The target, sirohydrochlorin cobaltochelatase from Nitrososphaerota: MTMHKTMIELVDSRVTTSLETDEINLPKKDVDVLIIGHGSKDPNAQLSIKYVVDGLKETYRNVSHCFLEIEEPNIAQGILKCEKDNPKVLVIVFYFLHEGAHVKRDIYEDLNPTLEKTSLKKVLITKHIGTDEKMIDLIIERAKEVENAN

The starting design, a 91-residue minibinder: SKKRRRLKKRAKRLQKAFKETFKEFIPFFGQDIGIAVGDIDFDDSGLDVSGVESTNDIKNAILNYFELILPEKVKNTDFFYLFMRAIKLFF

The site combined a target helix carrying Met135, Ile136, Ile139, Arg142 and Glu147 with a loop running from Tyr95 to His98, and the target's Met3 and Met7 lay nearby. The binder met this mostly hydrophobic surface with its first and fourth helices. All structures and outcomes here were computed, and no affinity was measured.

In round 1, Phe29→Arg, Thr77→His and Leu89→Asp appeared to compromise predicted binding. Position 29, in the binder's first helix, still lay against the target's Leu97, and loop position 77 still met its His98. Position 89, in the fourth helix, continued to graze the target's Ile136 and Ile140. Placing charges beside these nonpolar residues may have been costly, and the starting design remained the running best.

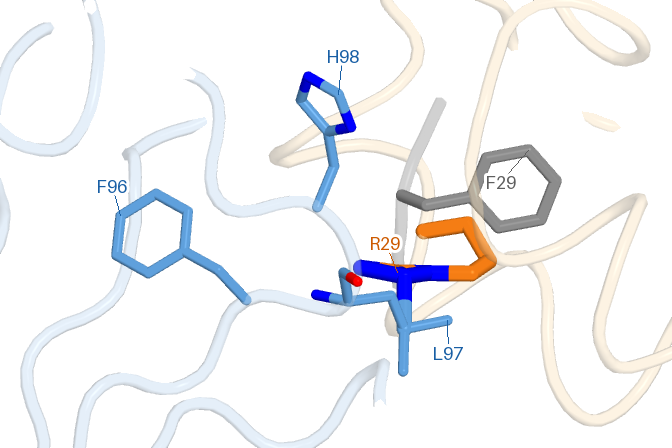
Phe29→Arg near the target's Phe96, Leu97 and His98, with the old side chain in gray, the new one in orange and target residues in blue. Only one of the repeated predictions is pictured each time, with dashes for its possible hydrogen bonds; the discussion ignores those that don't recur across predictions.

The round 2 variant, with Ala17→Val, Ala36→Ser and Tyr81→Lys, was predicted to bind better. In the first helix, alanine had touched the target's Val146 and Glu147, whereas valine rested on Arg142, Ala143 and Val146, plausibly filling the space between the helices more fully. The binder's loop residue Ser36 gained a contact with the target's Asp42, while position 81 stayed off the interface. All three mutations were carried forward.

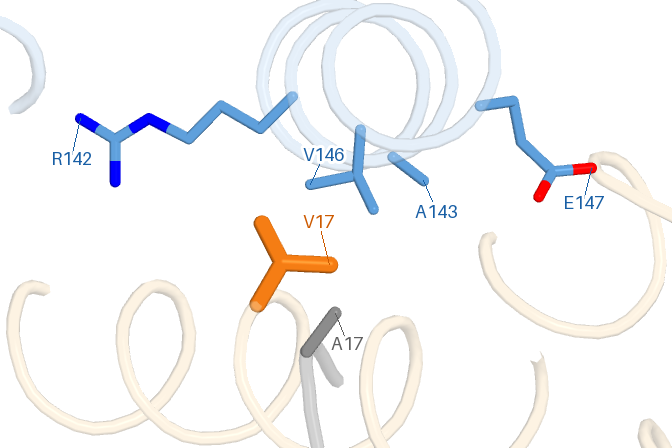
Ala17→Val beside the target's Arg142, Ala143, Val146 and Glu147.

When round 3 introduced Leu14→Ile, Val17→Pro and Phe79→Tyr, what we saw was looser predicted binding. Ile14 lost the target's Ala143 and only brushed Glu147, and Pro17 let go of the target's Arg142. Tyr79 gave up the phenylalanine's packing against the target's Leu97 and Met135. Proline also lacks the backbone NH that a helix uses for hydrogen bonding, so it may have unsettled the first helix. The set was dropped.

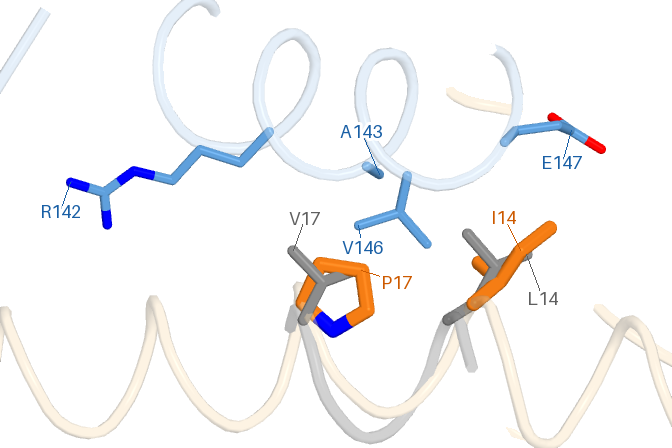
Val17→Pro and Leu14→Ile with the target's Arg142, Ala143, Val146 and Glu147.

Once Thr21→Arg, Glu24→Tyr and Ala86→Val were made in round 4, the modelled binder gripped more loosely than the running best. Arg21 added a salt bridge to the target's Glu141 and a hydrogen bond to its Leu138 backbone. Tyr24 traded a salt bridge with the target's Arg142 for a hydrogen bond to Ser48, and Val86 reached the target's Ile140. However, the binder's Val17, Phe18 and Pro27 each lost some packing, so the larger side chains may have displaced the first helix. None was kept.

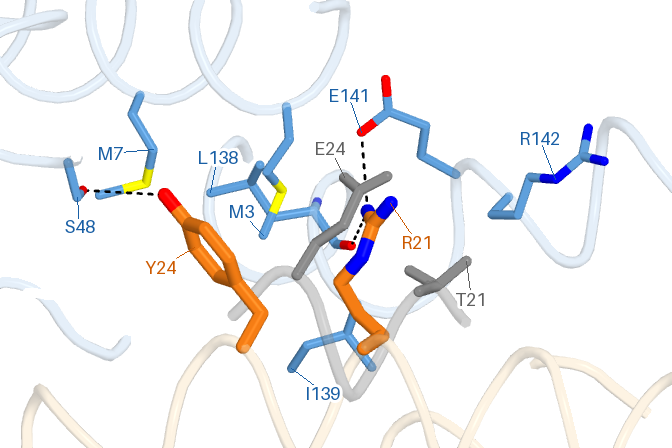
Thr21→Arg and Glu24→Tyr among the target's Met3, Ser48, Leu138, Glu141 and Arg142.

According to the predictions, round 5's Glu24→Trp and Phe28→Asp appeared to weaken binding. The binder's Phe28 had nestled among the target's Met7, Tyr95, Phe96, Leu97 and Ile129, and aspartate retained only Leu97. Trp24 leaned on the target's Arg142 but could not pair with its charge. Both the lost hydrophobic packing and the lost salt bridge could have contributed, and the pair was discarded.

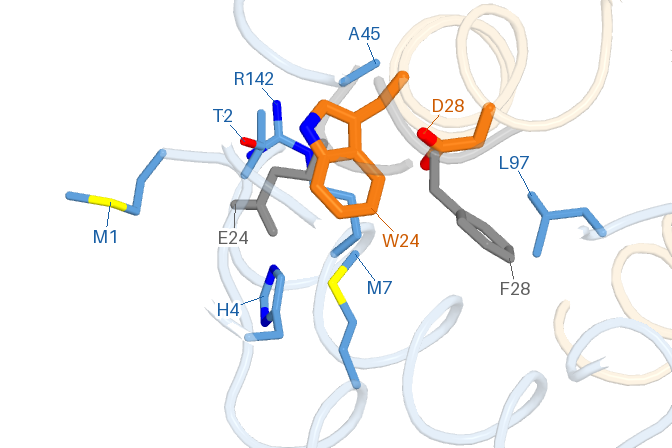
Phe28→Asp and Glu24→Trp with the target's Met7, Leu97 and Arg142.

Round 6's variant, Pro27→Ile with Leu47→Phe, bound better in the model. Ile27 kept the target's Asn44 but lost Ala45, and loop position 47 made no lasting target contact in either form. Nearby, the binder's Phe29 took over the target's Met7 and Tyr95 from its neighbour Phe28 and also reached the target's Ile129. That rearrangement may have helped, though neither mutation could be credited alone. Both joined the running best.

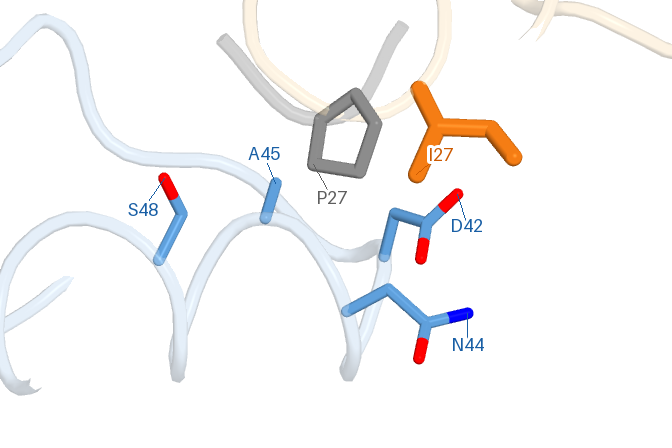
Pro27→Ile near the target's Asp42, Asn44, Ala45 and Ser48.

With Phe79→Met, Leu82→Val and Leu89→Val introduced in round 7, we saw looser computed binding. All three sat in the fourth helix. The binder's Leu82 had pressed against the target's Thr131, Asp132, Met135 and Ile136, a patch the shorter valine scarcely reached. Met79 held on to the target's Leu97, and position 89 shifted from the target's Ile136 to Ile140. Reduced reach at 82 was a plausible cause, and the running best stood.

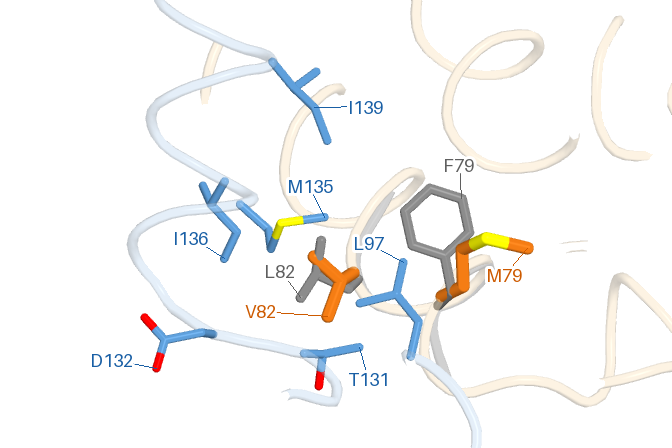
Leu82→Val and Phe79→Met facing the target's Leu97, Thr131, Met135 and Ile136.

Once round 8 had made Leu82→Met and Arg85→Phe, the binder was expected to grip about as tightly as the running best. Methionine, flexible and close to leucine in size, still covered the target's Thr131, Met135 and Ile136. Phe85 stayed on the target's Ile136 but lost arginine's salt bridge to Glu133, suggesting that this bridge was dispensable or its loss was offset. Neither mutation was adopted.

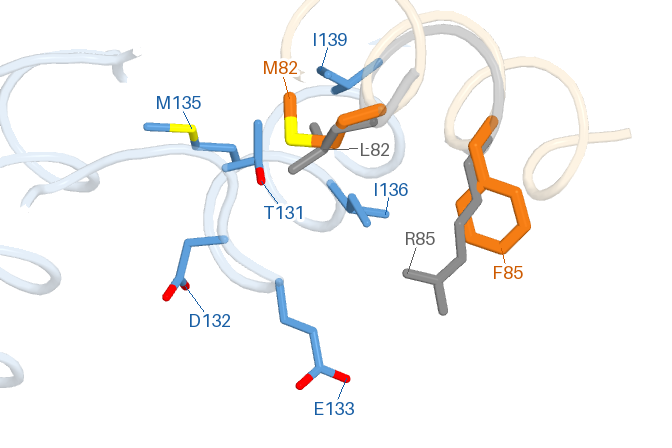
Leu82→Met and Arg85→Phe beside the target's Thr131, Glu133, Met135 and Ile136.

In round 9, Phe25→Leu, Phe29→Leu and Gln31→Glu appeared to reduce predicted binding. Along the first helix, Leu25 lost the target's Leu138, while Leu29 kept the same partners as the ring it replaced. Glu31 stayed against the target's His38 and gained a hydrogen bond to its Ser40. The smaller leucines may have filled the hydrophobic surface less well, although the new charge could also have mattered. These mutations were left behind.

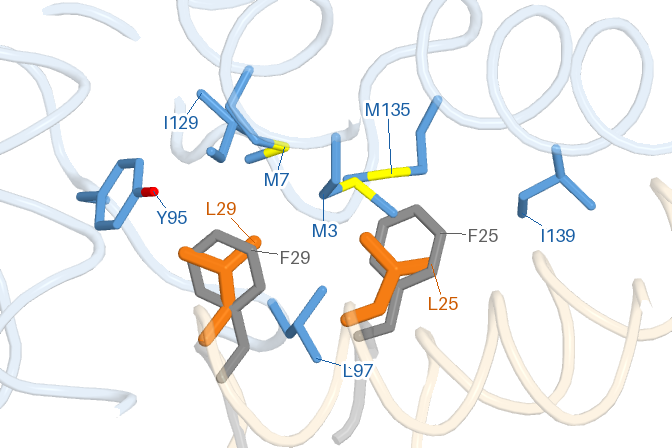
Phe25→Leu and Phe29→Leu among the target's Met3, Met7, Tyr95, Leu97 and Met135.

The Ile26→Thr, Ile27→Pro and Asp78→Glu variant of round 10 was computed to bind better. In the fourth helix, Asp78 had touched the target's Thr131, whereas Glu78 lay against its His98 and made a backbone hydrogen bond there. Position 26 remained off the interface, and the restored Pro27 still met the target's Asn44. The binder's Phe28 moved from the target's Met3 and Ser48 onto Met7, Tyr95 and Phe96. A closer fit to the target loop may explain the gain, and all three mutations were kept.

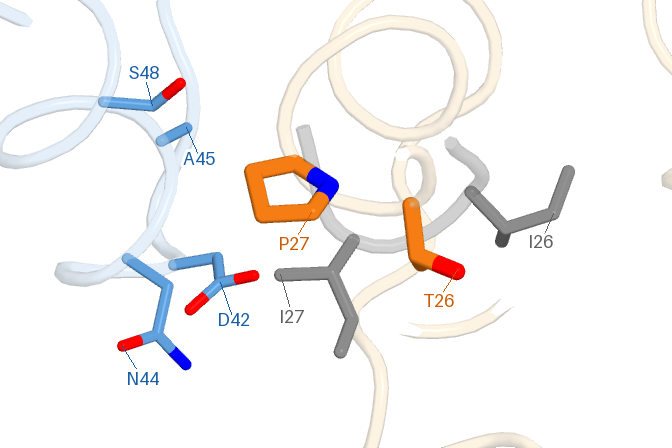
Ile27→Pro and Ile26→Thr with the target's Asp42, Asn44, Ala45 and Ser48.

When Val17→Lys, Phe25→Ile and Leu82→Tyr came in at round 11, we saw far looser predicted binding. Lys17 brought a positive charge close to the target's Arg142, probably creating repulsion. Ile25 exchanged the target's Met135 and Leu138 for Leu97 and Ile139. Tyr82 formed a hydrogen bond to the target's Thr131 backbone but also lost Met135, so both binder helices gave up packing on that methionine. The running best was unchanged.

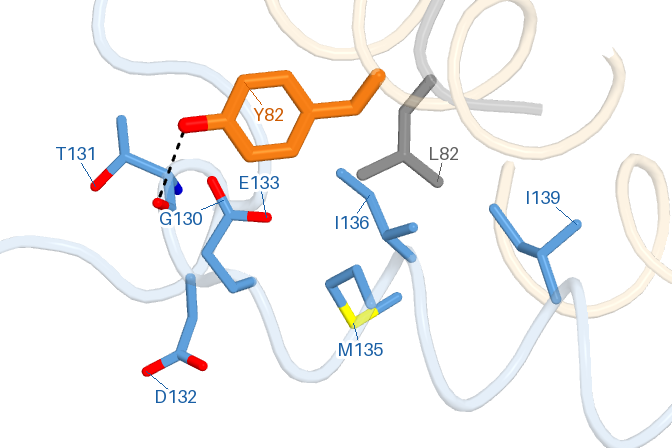
Leu82→Tyr near the target's Thr131, Met135 and Ile136.

Once Ser36→Glu and Leu82→Phe were made in round 12, the predicted grip was much looser than that of the running best. Glu36 remained against the target's Asp42, now placing two acids together. Phe82 spread beyond leucine's patch onto the target's Asp132 and Glu133, while the binder's Gln31, Thr77 and Glu78 lost interactions with the target's loops. Charge repulsion, an oversized ring or both may have disturbed the fit. Neither mutation went forward.

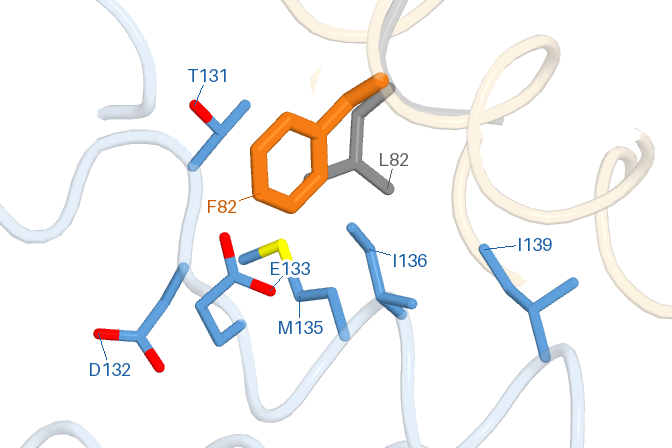
Leu82→Phe against the target's Thr131, Asp132, Glu133, Met135 and Ile136.

By the calculations, Gly46→Leu and Thr77→Ile in round 13 appeared to compromise binding severely. Both lay in binder loops, and position 46 had no stable target contact before or after. Thr77 had touched the target's Leu97 and His98, but isoleucine held only His98, and the binder's Glu78 lost its packing on that histidine. A poorer fit to the target loop was a possible cause, though these modest changes did not fully explain so large a drop. The pair was set aside.

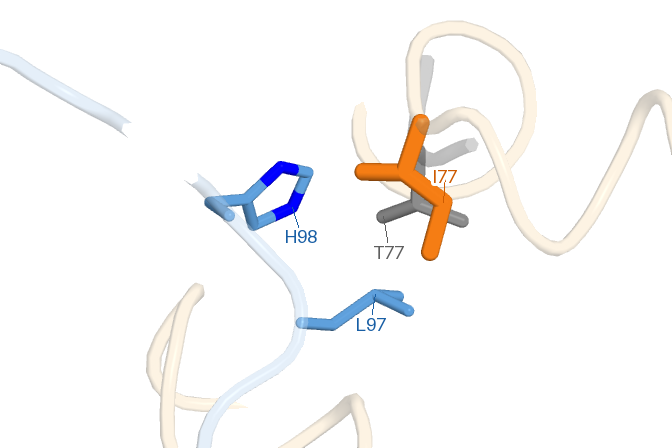
Thr77→Ile beside the target's Leu97 and His98.

Round 14's variant, Leu82→Asp with Leu89→Asp, was predicted to bind far worse. Asp82 kept only the target's Thr131, abandoning Met135 and Ile136, and Asp89 lost even leucine's light touch on the target's Ile136 and Ile140. Between them, the binder's Ala86 came off the target's Ile139. Short, charged side chains are costly to remove from water and probably made poor partners for this nonpolar stripe. Both were discarded.

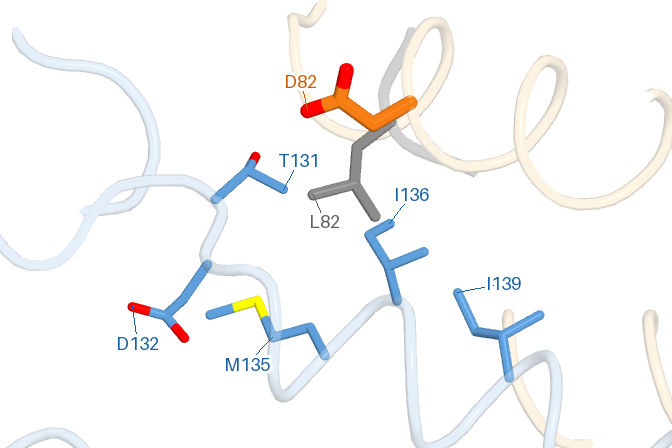
Leu82→Asp facing the target's Thr131, Met135, Ile136 and Ile139.

Introducing Gln31→Leu, Leu82→Lys and Arg85→Phe in round 15 gave much looser modelled binding. The binder's Gln31 had made hydrogen bonds to the backbone of the target's His38 and Tyr95, whereas leucine could only rest against His38 and Ser40. Lys82 lost the target's Met135, and position 85 still just skimmed its Ile136. Since Phe85 had been tolerated in round 8, the other two mutations were the likelier causes. None was retained.

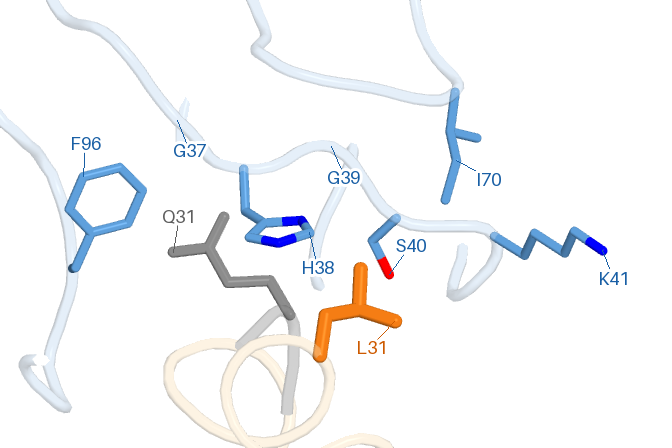
Gln31→Leu near the target's His38, Ser40 and Phe96.

Once Gln15→Lys, Gly46→Leu and Leu63→Glu were in place in round 16, the binder was predicted to grip about as tightly as the running best. None of these positions, in the first helix, a loop and the second helix respectively, engaged the target before or after. The tolerance of Leu46 here pointed toward Thr77→Ile as the more probable problem in round 13. The running best stayed as it was.

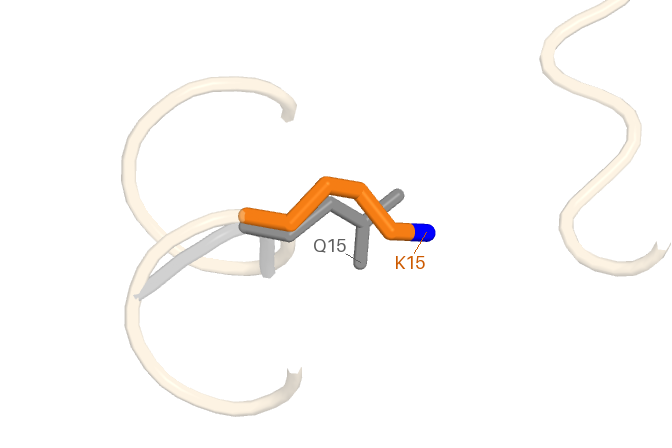
Gln15→Lys, with no target residue close enough to be drawn.

In round 17, Phe28→Gln and Phe83→Trp appeared to weaken predicted binding sharply. The binder's Phe28 had sat among the target's Met7, Tyr95, Phe96, Leu97, Ile129 and Met135. Glutamine left that pocket for a hydrogen bond to the target's Ser48, while Trp83 kept the existing contact with the target's Ile139. The vacated pocket was the likeliest explanation, in line with round 5, and the pair was dropped.

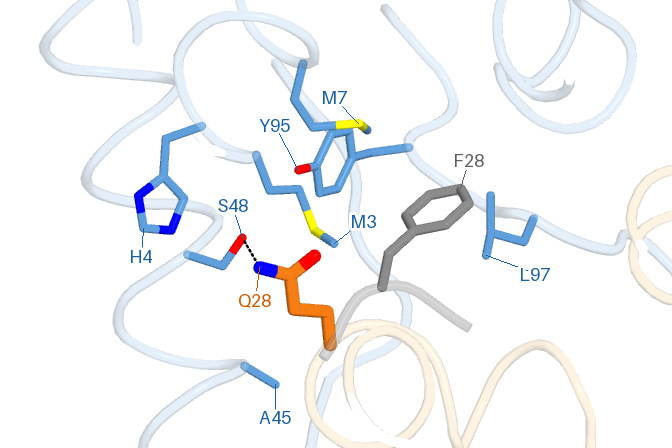
Phe28→Gln with the target's Met7, Ser48, Tyr95 and Leu97.

The best design overall was the one from round 10: SKKRRRLKKRAKRLQKVFKETFKEFTPFFGQDIGISVGDIDFDDSGFDVSGVESTNDIKNAILNYFELILPEKVKNTEFFKLFMRAIKLFF

It carried Ala17→Val, Ile26→Thr, Ala36→Ser, Leu47→Phe, Asp78→Glu and Tyr81→Lys, with position 27 back at proline. It was predicted to bind far better than the starting design, and its interface was modelled with confidence.

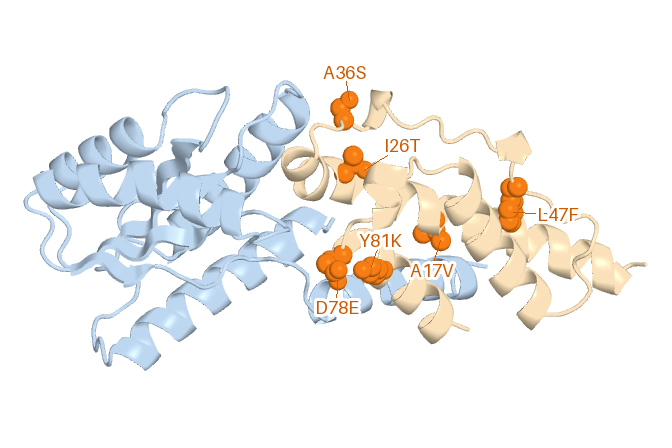
The whole final complex, with the target in pale blue, the binder in pale orange and side chains that differ from the start as orange spheres.

The predictions favored a binder with a well-fitted hydrophobic centre, though every round combined mutations, so preferences at single positions remain inferences. The strongest cases were phenylalanine at binder position 28, in the pocket beside the target's Tyr95 and Leu97, and leucine at 82, against the target's Met135 and Ile136. Methionine was tolerated at 82, while variants with shorter, aromatic or charged residues there all fared worse. The binder's Phe25 and Phe79 and a compact Val17 extended this nonpolar face.

Around that centre, the predictions favored polar binder residues: Glu24 paired with the target's Arg142, Gln31 bonded to the target backbone, a small neutral Ser36 beside the target's Asp42, and Thr77 and Glu78 against its His98. They argued against polar replacements for the hydrophobic anchors, like charges next to the target's Arg142 or Asp42, and extra bulk that gained local contacts at the expense of the surrounding fit.